User: The target is a UspA domain-containing protein from Nitrospirota, possibly just one domain of it: MKVVVSIDGSKYSDMCLAAAAFLCKDRDNLKVHIINVLPHFSDLEVGLLPADRDTTRDDFTQRSEQLLRSAMEYLEKQGVKDVKALIIKGPSPSEAIVEYVEQEKANLLVIGARGASEGARFLLGAEAPKIVKYAPCCVYVVKESCMEFCAAPNLVQ

The starting binder is a nanobody: QVQLVESGGGLVQAGGSLRLSCAASGFTDSDYSVYWYRQAPGKEREWVAAISGRRGKTRYADSVKGRFTISRDNAKNTVYLQMNSLKPEDTAVYYCNVLKIDDDGELNKYWGQGTQVTVSA

This is the structural model for those sequences.
């Protein structure tokens, strides 16, 4: 069984990791893939000199490496046994994520709702609705209320 | 097969200096980030310094800024940590760590065995 967790470094990424830990810890034969979508560097490099383009690429790659390392270490510390982490690329986060879960034949995709938006209580972020619509697997969309449920997975039983 | 070998640790008095080396082998290019971590007895492993592969951009933990310098020699596939103005608080096992994103986008982590640094008062 394969679970994919999409993160972007926002507070919703931390919530996705907590939910993934709750769902996946102490389970044999469960594979967890942590993914981070990087933008196409050509879209970021418009108007930059060649040296500034290389610096921009290094900055984004190093941020993604650190994010993925921290996420892997968190899940491993929480008891998730089989974790790998990947950078993926695409013209949009939703397209890259849907393509990845299709290619990997994932059973579950964990994503965050948009970041907290002032006055937009029922809206998802721009990417989550597209992912839910097109993903060929179960989608777990993490909102703040899930944290009460996920934050107490090992209360005294 | 990828191998990382740290060297250059030892016993030094406070205010002294050491240079650690991390010799890397088994990589097909120099496009990988190198990190130094340290772990004191009874404490969690903590990050110390990093250097990127493409541009050699360096970063340091606040506790070592101005005292430690990370550098690399791509011809020798070796990364150095120059440690100056050492304090007893710098006593730890120092580990070399490599992060490399492969052609498939997968993050690979490699660790060395560590080298002991002991700073006496």
């Amino acid at each position: 069984m394969k679970v994919v967790v999409s993160i972007d470094g926002s507070k919703y990424s931390d919530m996705c990791l907590a939910a993934a830990a709750f769902l996946c810890k102490d389970r044999d034969n469960l594979k967890v893939h942590i993914i981070n979508v990087l933008p196409h560097f050509s879209d970021l490099e418009v108007g930059l000199l060649p040296a500034d383009r290389d610096t921009t690429r290094d900055d984004f790659t190093q941020r993604s490496e650190q994010l993925l390392r921290s996420a892997m270490e968190y899940l491993e510390k929480q008891g998730v046994k089989d974790v790998k982490a990947l950078i993926i690329k695409g013209p949009s986060p939703s397209e890259a994520i849907v393509e990845y879960v299709e290619q990997e034949k994932a059973n579950l995709l964990v994503i965050g709702a948009r970041g907290a938006s002032e006055g937009a209580r029922f809206l998802l972020g721009a990417e989550a609705p597209k992912i839910v619509k097109y993903a060929p697997c179960c989608v777990y969309v993490v909102k703040e209320s899930c944290m009460e449920f996920c934050a107490a997975p090992n209360l005294v039983q | 097969q990828v191998q990382l070998v740290e060297s250059g640790g030892g016993l030094v008095q406070a205010g002294g200096s050491l240079r650690l080396s991390c010799a890397a082998s088994g990589f097909t290019d120099s496009d990988y980030s190198v990190y130094w971590y340290r772990q004191a007895p009874g404490k969690e492993r903590e990050w110390v310094a990093a250097i990127s592969g493409r541009r050699g951009k360096t970063r340091y933990a606040d506790s070592v800024k101005g005292r430690f310098t990370i550098s690399r020699d791509n011809a020798k596939n070796t990364v150095y940590l120059q440690m100056n103005s050492l304090k007893p608080e710098d006593t730890a096992v120092y580990y070399c760590n490599v992060l490399k994103i492969d052609d498939d986008g997968e993050l690979n982590k490699y660790w060395g065995q560590g080298t002991q640094v002991t700073v006496s008062a």

Where do they meet?

Expert: The site combines a helical stretch of the target, from Asp54 to Lys77, with a strand from Lys84 to Ile87. Initially, the binder's CDR2 loop lies by target Asp58, while binder Tyr37 and Asn97 hydrogen-bond to target Arg69. In CDR3, Gly105 and Leu107 pair backbone to backbone with target Ile87 and Ala85. Numbering is sequential along each chain, without an antibody scheme.

All structures here come from a model, and all effects on binding are computed from them rather than measured.

User: What does Y32I do?

Expert: It comes out far behind the starting design in the prediction. Binder Tyr32, in CDR1, has no stable contact with the target, and the isoleucine variant cannot be placed reliably. The contacts don't explain this, though the ring may support the binder's own loops.

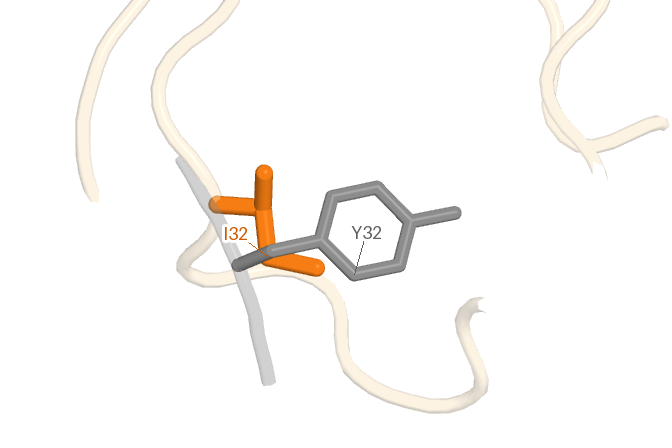
Y32I, with the old side chain gray and the new one orange; target residues, blue in close-ups, are too distant to appear here. The close-ups each come from a single predicted structure, whose polar contacts are dashed; only those that persist from model to model count as bonds in the text.

User: What about K57R+L99S?

Expert: The calculation strongly favors this variant, which becomes the current lead. In CDR2, Lys57 only grazes target Gln62, whereas Arg57 forms a salt bridge with target Asp59. In CDR3, Leu99 rests against target Glu65 and Arg69, while Ser99 hydrogen-bonds to Arg69. Binder Tyr35 also replaces Tyr37 in lying against that arginine. Both swaps plausibly suit this charged surface, but their contributions can't be separated here.

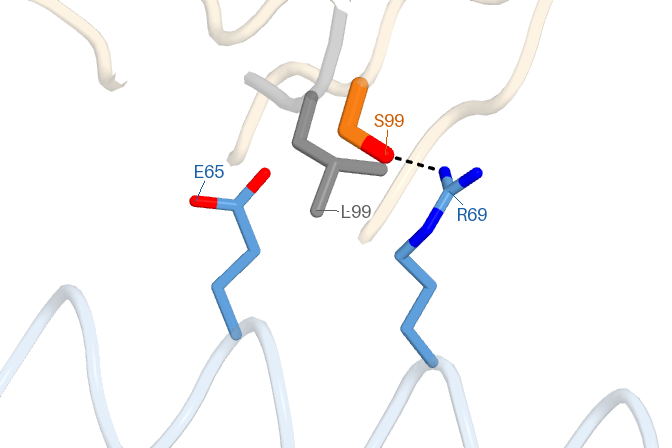
The L99S swap, with target Glu65 and Arg69.

User: How does R55F fare on that background?

Expert: It is predicted to be deleterious. Binder Arg55, in CDR2, hydrogen-bonds to target Thr55 and leans on Asp58. Phenylalanine keeps the Asp58 contact but loses the hydrogen bond, and a neutral ring probably suits this acidic patch less well.

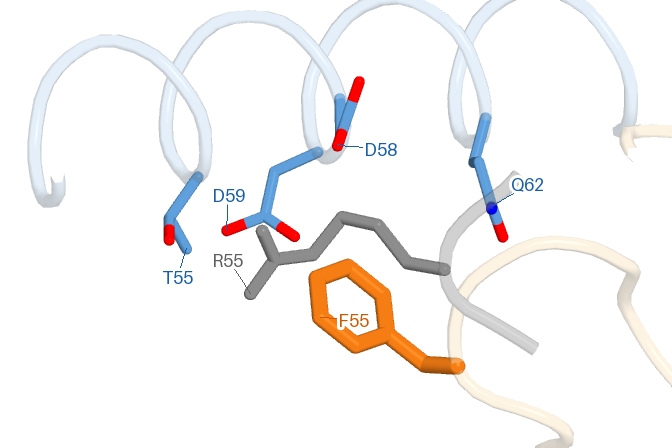
R55F, with target Thr55, Asp58, Asp59 and Gln62.

User: And I101R?

Expert: This swap is disfavored by the calculation. Binder Ile101, in CDR3, sits against target Ile87, whereas arginine makes a salt bridge with target Asp58, and the binder shifts. Binder Tyr37 and Ser99 lose their hydrogen bonds to target Arg69, so the new charge pair seems to cost more than it brings.

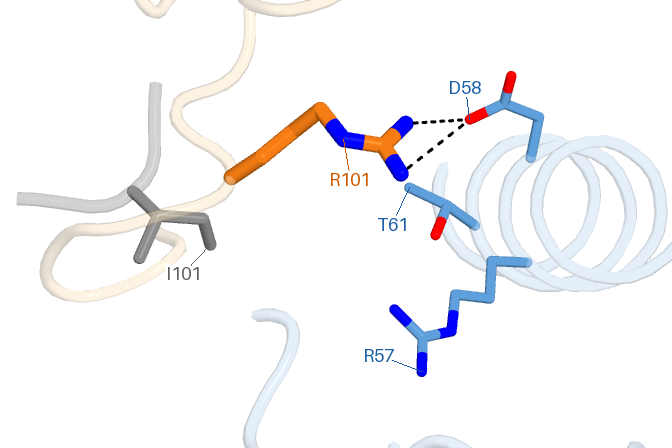
I101R, with the old binder laid onto the new pose, beside target Arg57, Asp58 and Thr61.

User: What happens with Y35Q?

Expert: It comes out behind the current lead in the prediction. Like tyrosine, glutamine at this CDR1 position lies against target Arg69, but binder Asn97 and Ser99 stop hydrogen-bonding to that residue. New contacts elsewhere, including binder Tyr37 with target Glu73, apparently don't compensate. The ring may help organize the surrounding polar contacts.

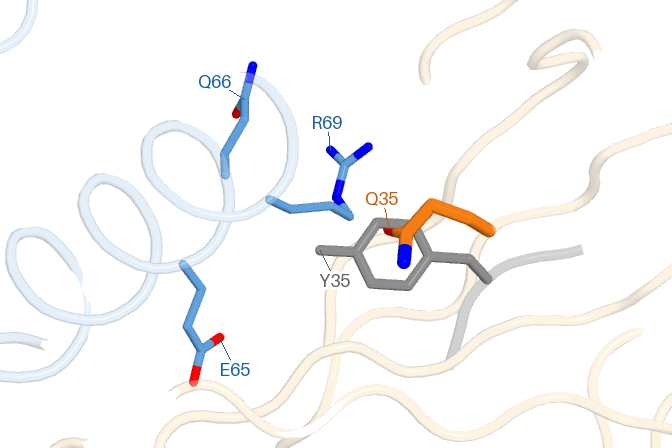
Y35Q, with target Glu65, Gln66 and Arg69.

User: What is the effect of D104T?

Expert: It is predicted to be neutral and is not carried forward. Binder Asp104, in CDR3, only skims target Leu86 and Ile87, and threonine just brushes Ile87, so there seems little to gain or lose.

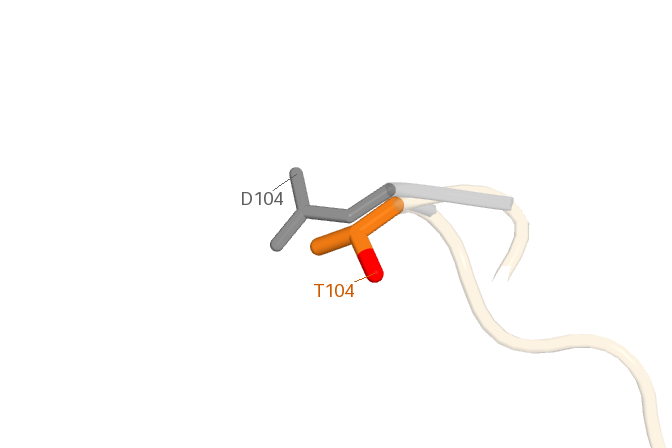
D104T, with no target residue near enough to draw.

User: How about E106D?

Expert: The calculation disfavors it. Binder Glu106, in CDR3, both lies along target Lys84 and forms a salt bridge with it. Aspartate keeps the bridge but loses the packing, suggesting that side-chain length matters here as well as charge.

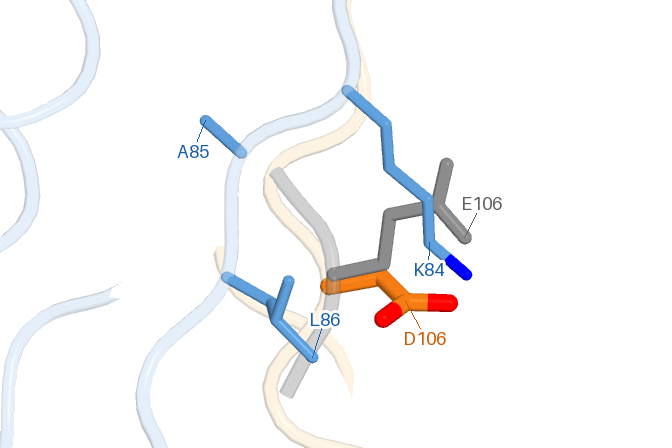
E106D, with target Lys84, Ala85 and Leu86.

User: What does Y35D+R57K give?

Expert: The pair is predicted to be deleterious. Binder Asp35 turns tyrosine's packing against target Arg69 into a salt bridge, but binder Tyr37 and Asn97 lose their hydrogen bonds to that arginine. Returning to Lys57 also trades the bridge to target Asp59 for a faint contact with Gln62. Either swap, or both, could be responsible.

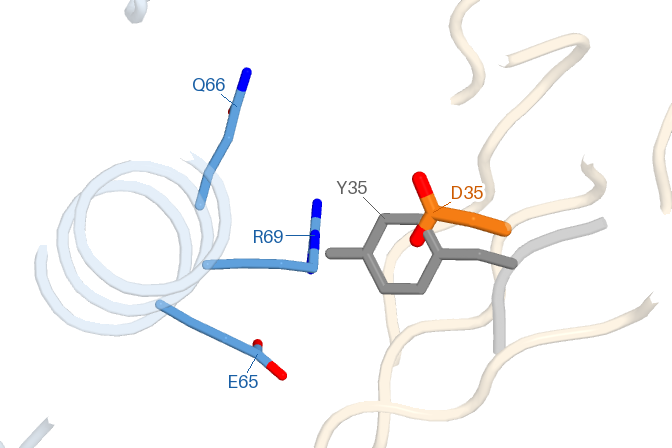
The Y35D swap, with target Glu65, Gln66 and Arg69.

User: And Y35K+G105T?

Expert: This variant falls far behind in the prediction. It has no dependable modelled placement, so its contacts are unknown. In the current lead, binder Tyr35 rests on target Arg69, and Gly105 pairs with the backbone of target Ile87. Lysine might repel the arginine, and branched threonine might distort the pairing, but neither effect is isolated.

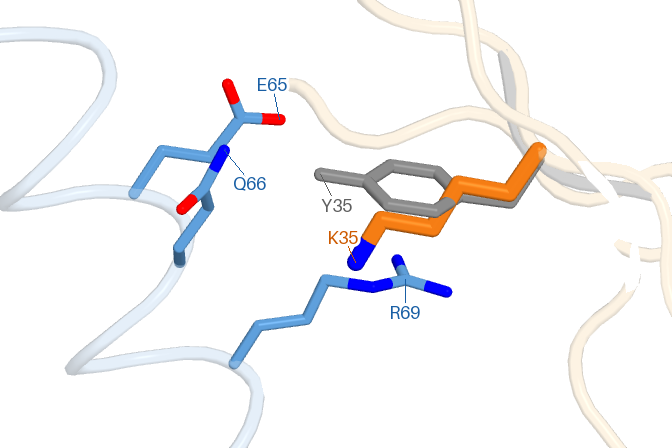
Y35K, with the variant laid onto the earlier design's pose, beside target Glu65, Gln66 and Arg69.

User: What does K109I do?

Expert: It is predicted to be beneficial and joins K57R+L99S in the current lead. Binder Lys109, in CDR3, lies against target Met72 and forms a salt bridge with Glu76. Isoleucine gives up that bridge and only lightly meets target Arg69 and Met72, while binder Ser99 settles against Arg69. These contacts don't clearly explain the gain. Perhaps an exposed salt bridge is worth little, and a nonpolar side chain suits the methionine's surroundings.

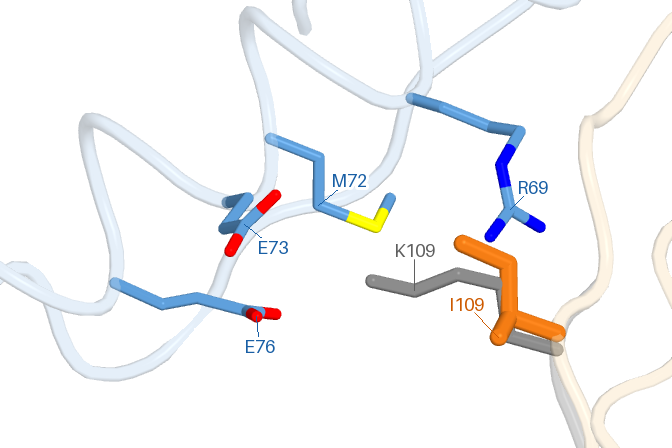
K109I, with target Arg69, Met72, Glu73 and Glu76.

User: How does Y35L compare?

Expert: It comes out behind in the prediction. Leucine preserves tyrosine's contact with target Arg69, and binder Ile109 gains packing against that arginine while Ser99 loses it. Hydrophobic bulk alone appears not to replace tyrosine's flat ring and hydroxyl.

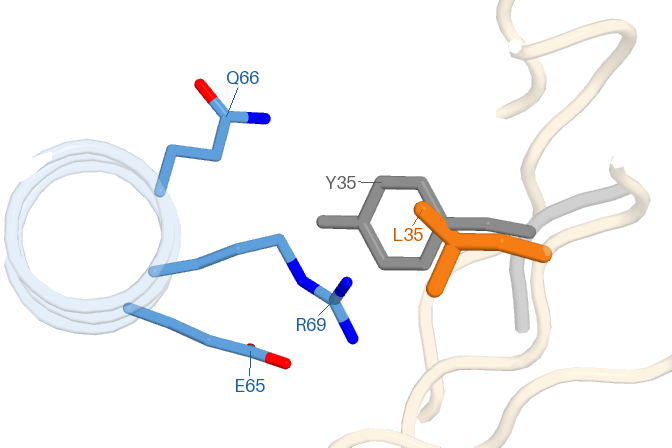
Y35L, with target Glu65, Gln66 and Arg69.

User: What about R54M+S99A?

Expert: Together they are disfavored by the calculation. Binder Arg54, in CDR2, has a marginal contact with target Asp58, and methionine has no lasting contact. Binder Ser99 at this point hydrogen-bonds to target Glu65 and Arg69, whereas alanine simply sits against Glu65. Binder Tyr35 gains a hydrogen bond to target Glu65, and binder Glu44 a salt bridge to target Lys77. Losing the serine hydroxyl, the positive charge near Asp58, or both may outweigh those gains.

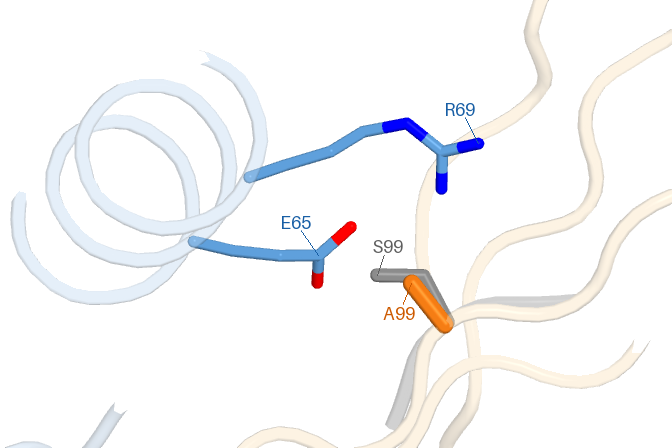
The S99A swap, with target Glu65 and Arg69.

User: And D104N?

Expert: It comes out about level in the prediction, so the current lead keeps Asp104. Both side chains only graze target Leu86 and Ile87. As with threonine, removing the charge seems to matter little.

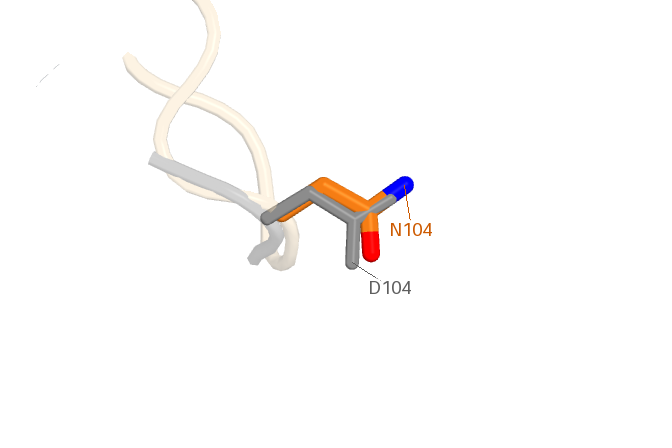
D104N, with no target residue close enough to show.

User: What happens with I101G?

Expert: It comes out ahead in the prediction and is added to the current lead. Glycine gives up isoleucine's contact with target Ile87 and scarcely reaches Glu65. Binder Tyr35 leaves target Arg69 to lie against Gln62 and hydrogen-bond to its backbone, and binder Ser33 also closes on Gln62. Hydrogen bonds from binder Ser33 to target Glu65 and from binder Asn97 to target Arg69 disappear. Removing the side chain may let CDR1 settle onto the helix, which would also fit the setback with bulky arginine here.

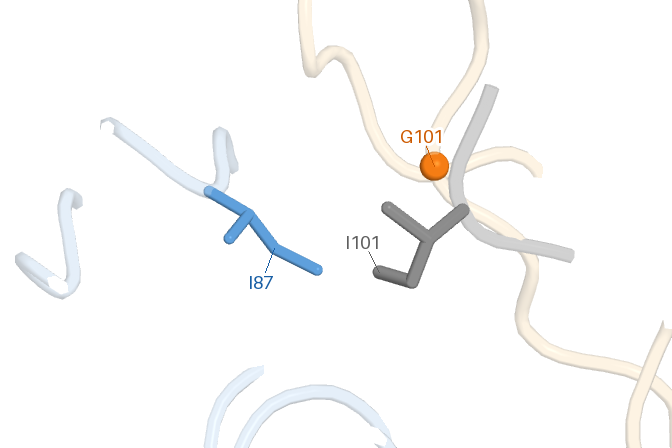
I101G, with target Ile87.

User: How does R59Y fare?

Expert: The calculation strongly disfavors it. Binder Arg59, in CDR2, hydrogen-bonds to target Gln62 and Gln66, despite lying near the positive target Arg63. Tyrosine removes that like-charge pairing and both bonds to and rests on Gln62, but loses the bond to Gln66. Binder Tyr35 also loses its hold on target Gln62, and binder Ser52 its hydrogen bond to target Asp58. This network seems to matter more than relieving the repulsion.

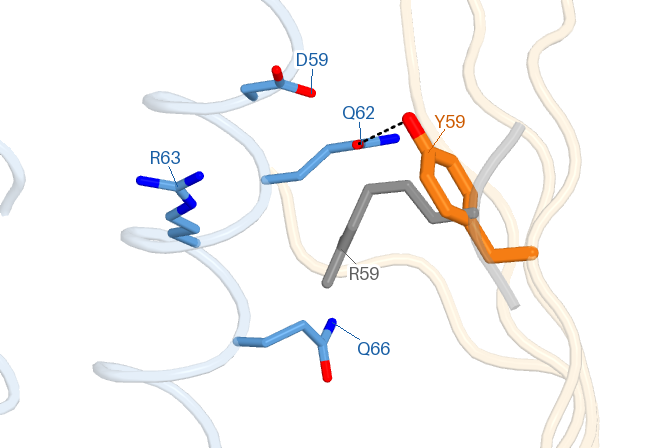
R59Y, with target Asp59, Gln62, Arg63 and Gln66.

User: What does Y35T+S99L give?

Expert: It is predicted to be strongly deleterious. In the current lead, binder Tyr35 lies against target Gln62 and Gln66 and hydrogen-bonds to Glu65 and the Gln62 backbone, while binder Ser99 just brushes target Glu65 and Arg69. The variant cannot be positioned with confidence. Threonine may be too short and leucine too large, but the pair can't tell us which matters.

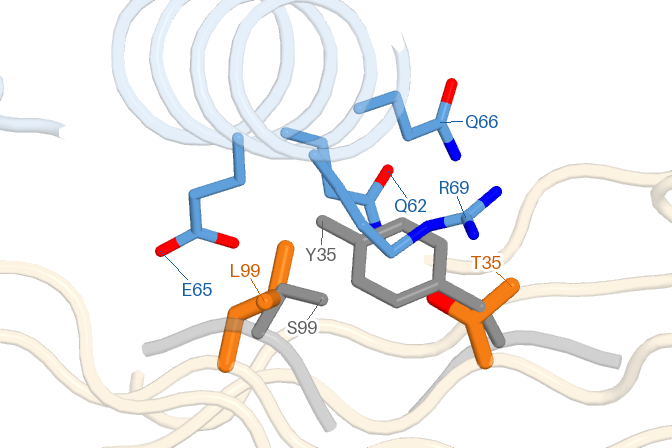
Y35T+S99L, with target Gln62, Glu65, Gln66 and Arg69.

User: And S99L alone?

Expert: It lands far behind the current lead in the prediction. Leucine presses against target Glu65 and Arg69, which serine hardly reaches, but packing is lost between binder Ser33 and target Gln62 and between binder Leu107 and target Arg69. A bulky, nonpolar residue may wedge these polar surfaces apart. This supports serine over leucine in the present background, without showing how much it contributes to the earlier K57R+L99S gain.

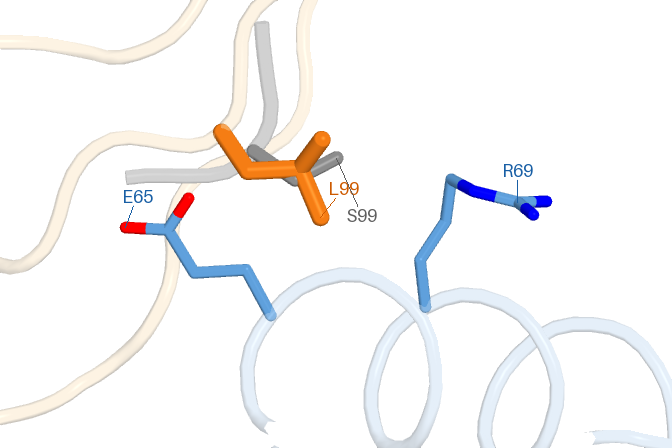
S99L, with target Glu65 and Arg69.

User: Which design is best overall?

Expert: The one carrying K57R+L99S+I101G+K109I. It comes out far ahead of the start in the prediction, and its interface is modelled with confidence.

Its sequence is: QVQLVESGGGLVQAGGSLRLSCAASGFTDSDYSVYWYRQAPGKEREWVAAISGRRGRTRYADSVKGRFTISRDNAKNTVYLQMNSLKPEDTAVYYCNVSKGDDDGELNIYWGQGTQVTVSA

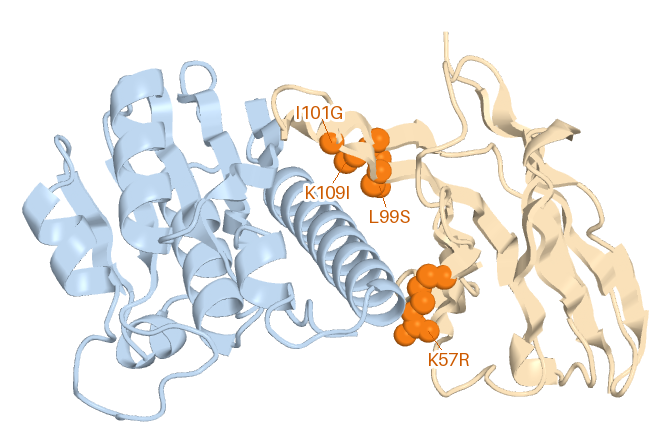
The whole final complex, with the target pale blue, the binder pale orange and side chains that differ from the start as orange spheres.

User: So what does this target want from a binder?

Expert: At the acidic end of the helix, the predictions favor binder Arg55 and Arg57, which between them pair with target Asp54, Asp58 and Asp59. Further along, they favor long-reaching hydrogen-bonding side chains, binder Tyr35 and Arg59, around target Gln62, Glu65 and Gln66. Small residues are preferred nearby in CDR3, with serine at 99 and glycine at 101.

Target Arg69 is surrounded by aromatic and aliphatic binder residues: Tyr37, Leu107, Ile109 and Trp111. Of these only position 109 is varied, and isoleucine is preferred to lysine. Along the target strand, the modelled interface keeps backbone pairing through binder Gly105 and Leu107, with Glu106 long enough to lie along target Lys84. Binder position 104 tolerates threonine or asparagine.

The predictions argue against bulk at binder positions 99 and 101, aromatic replacements for Arg55 or Arg59, shortening Glu106, and replacing Tyr35. They also favor keeping Tyr32, although it has no steady hold on the target. A new salt bridge or closer packing is not enough when the neighboring contacts are lost in exchange.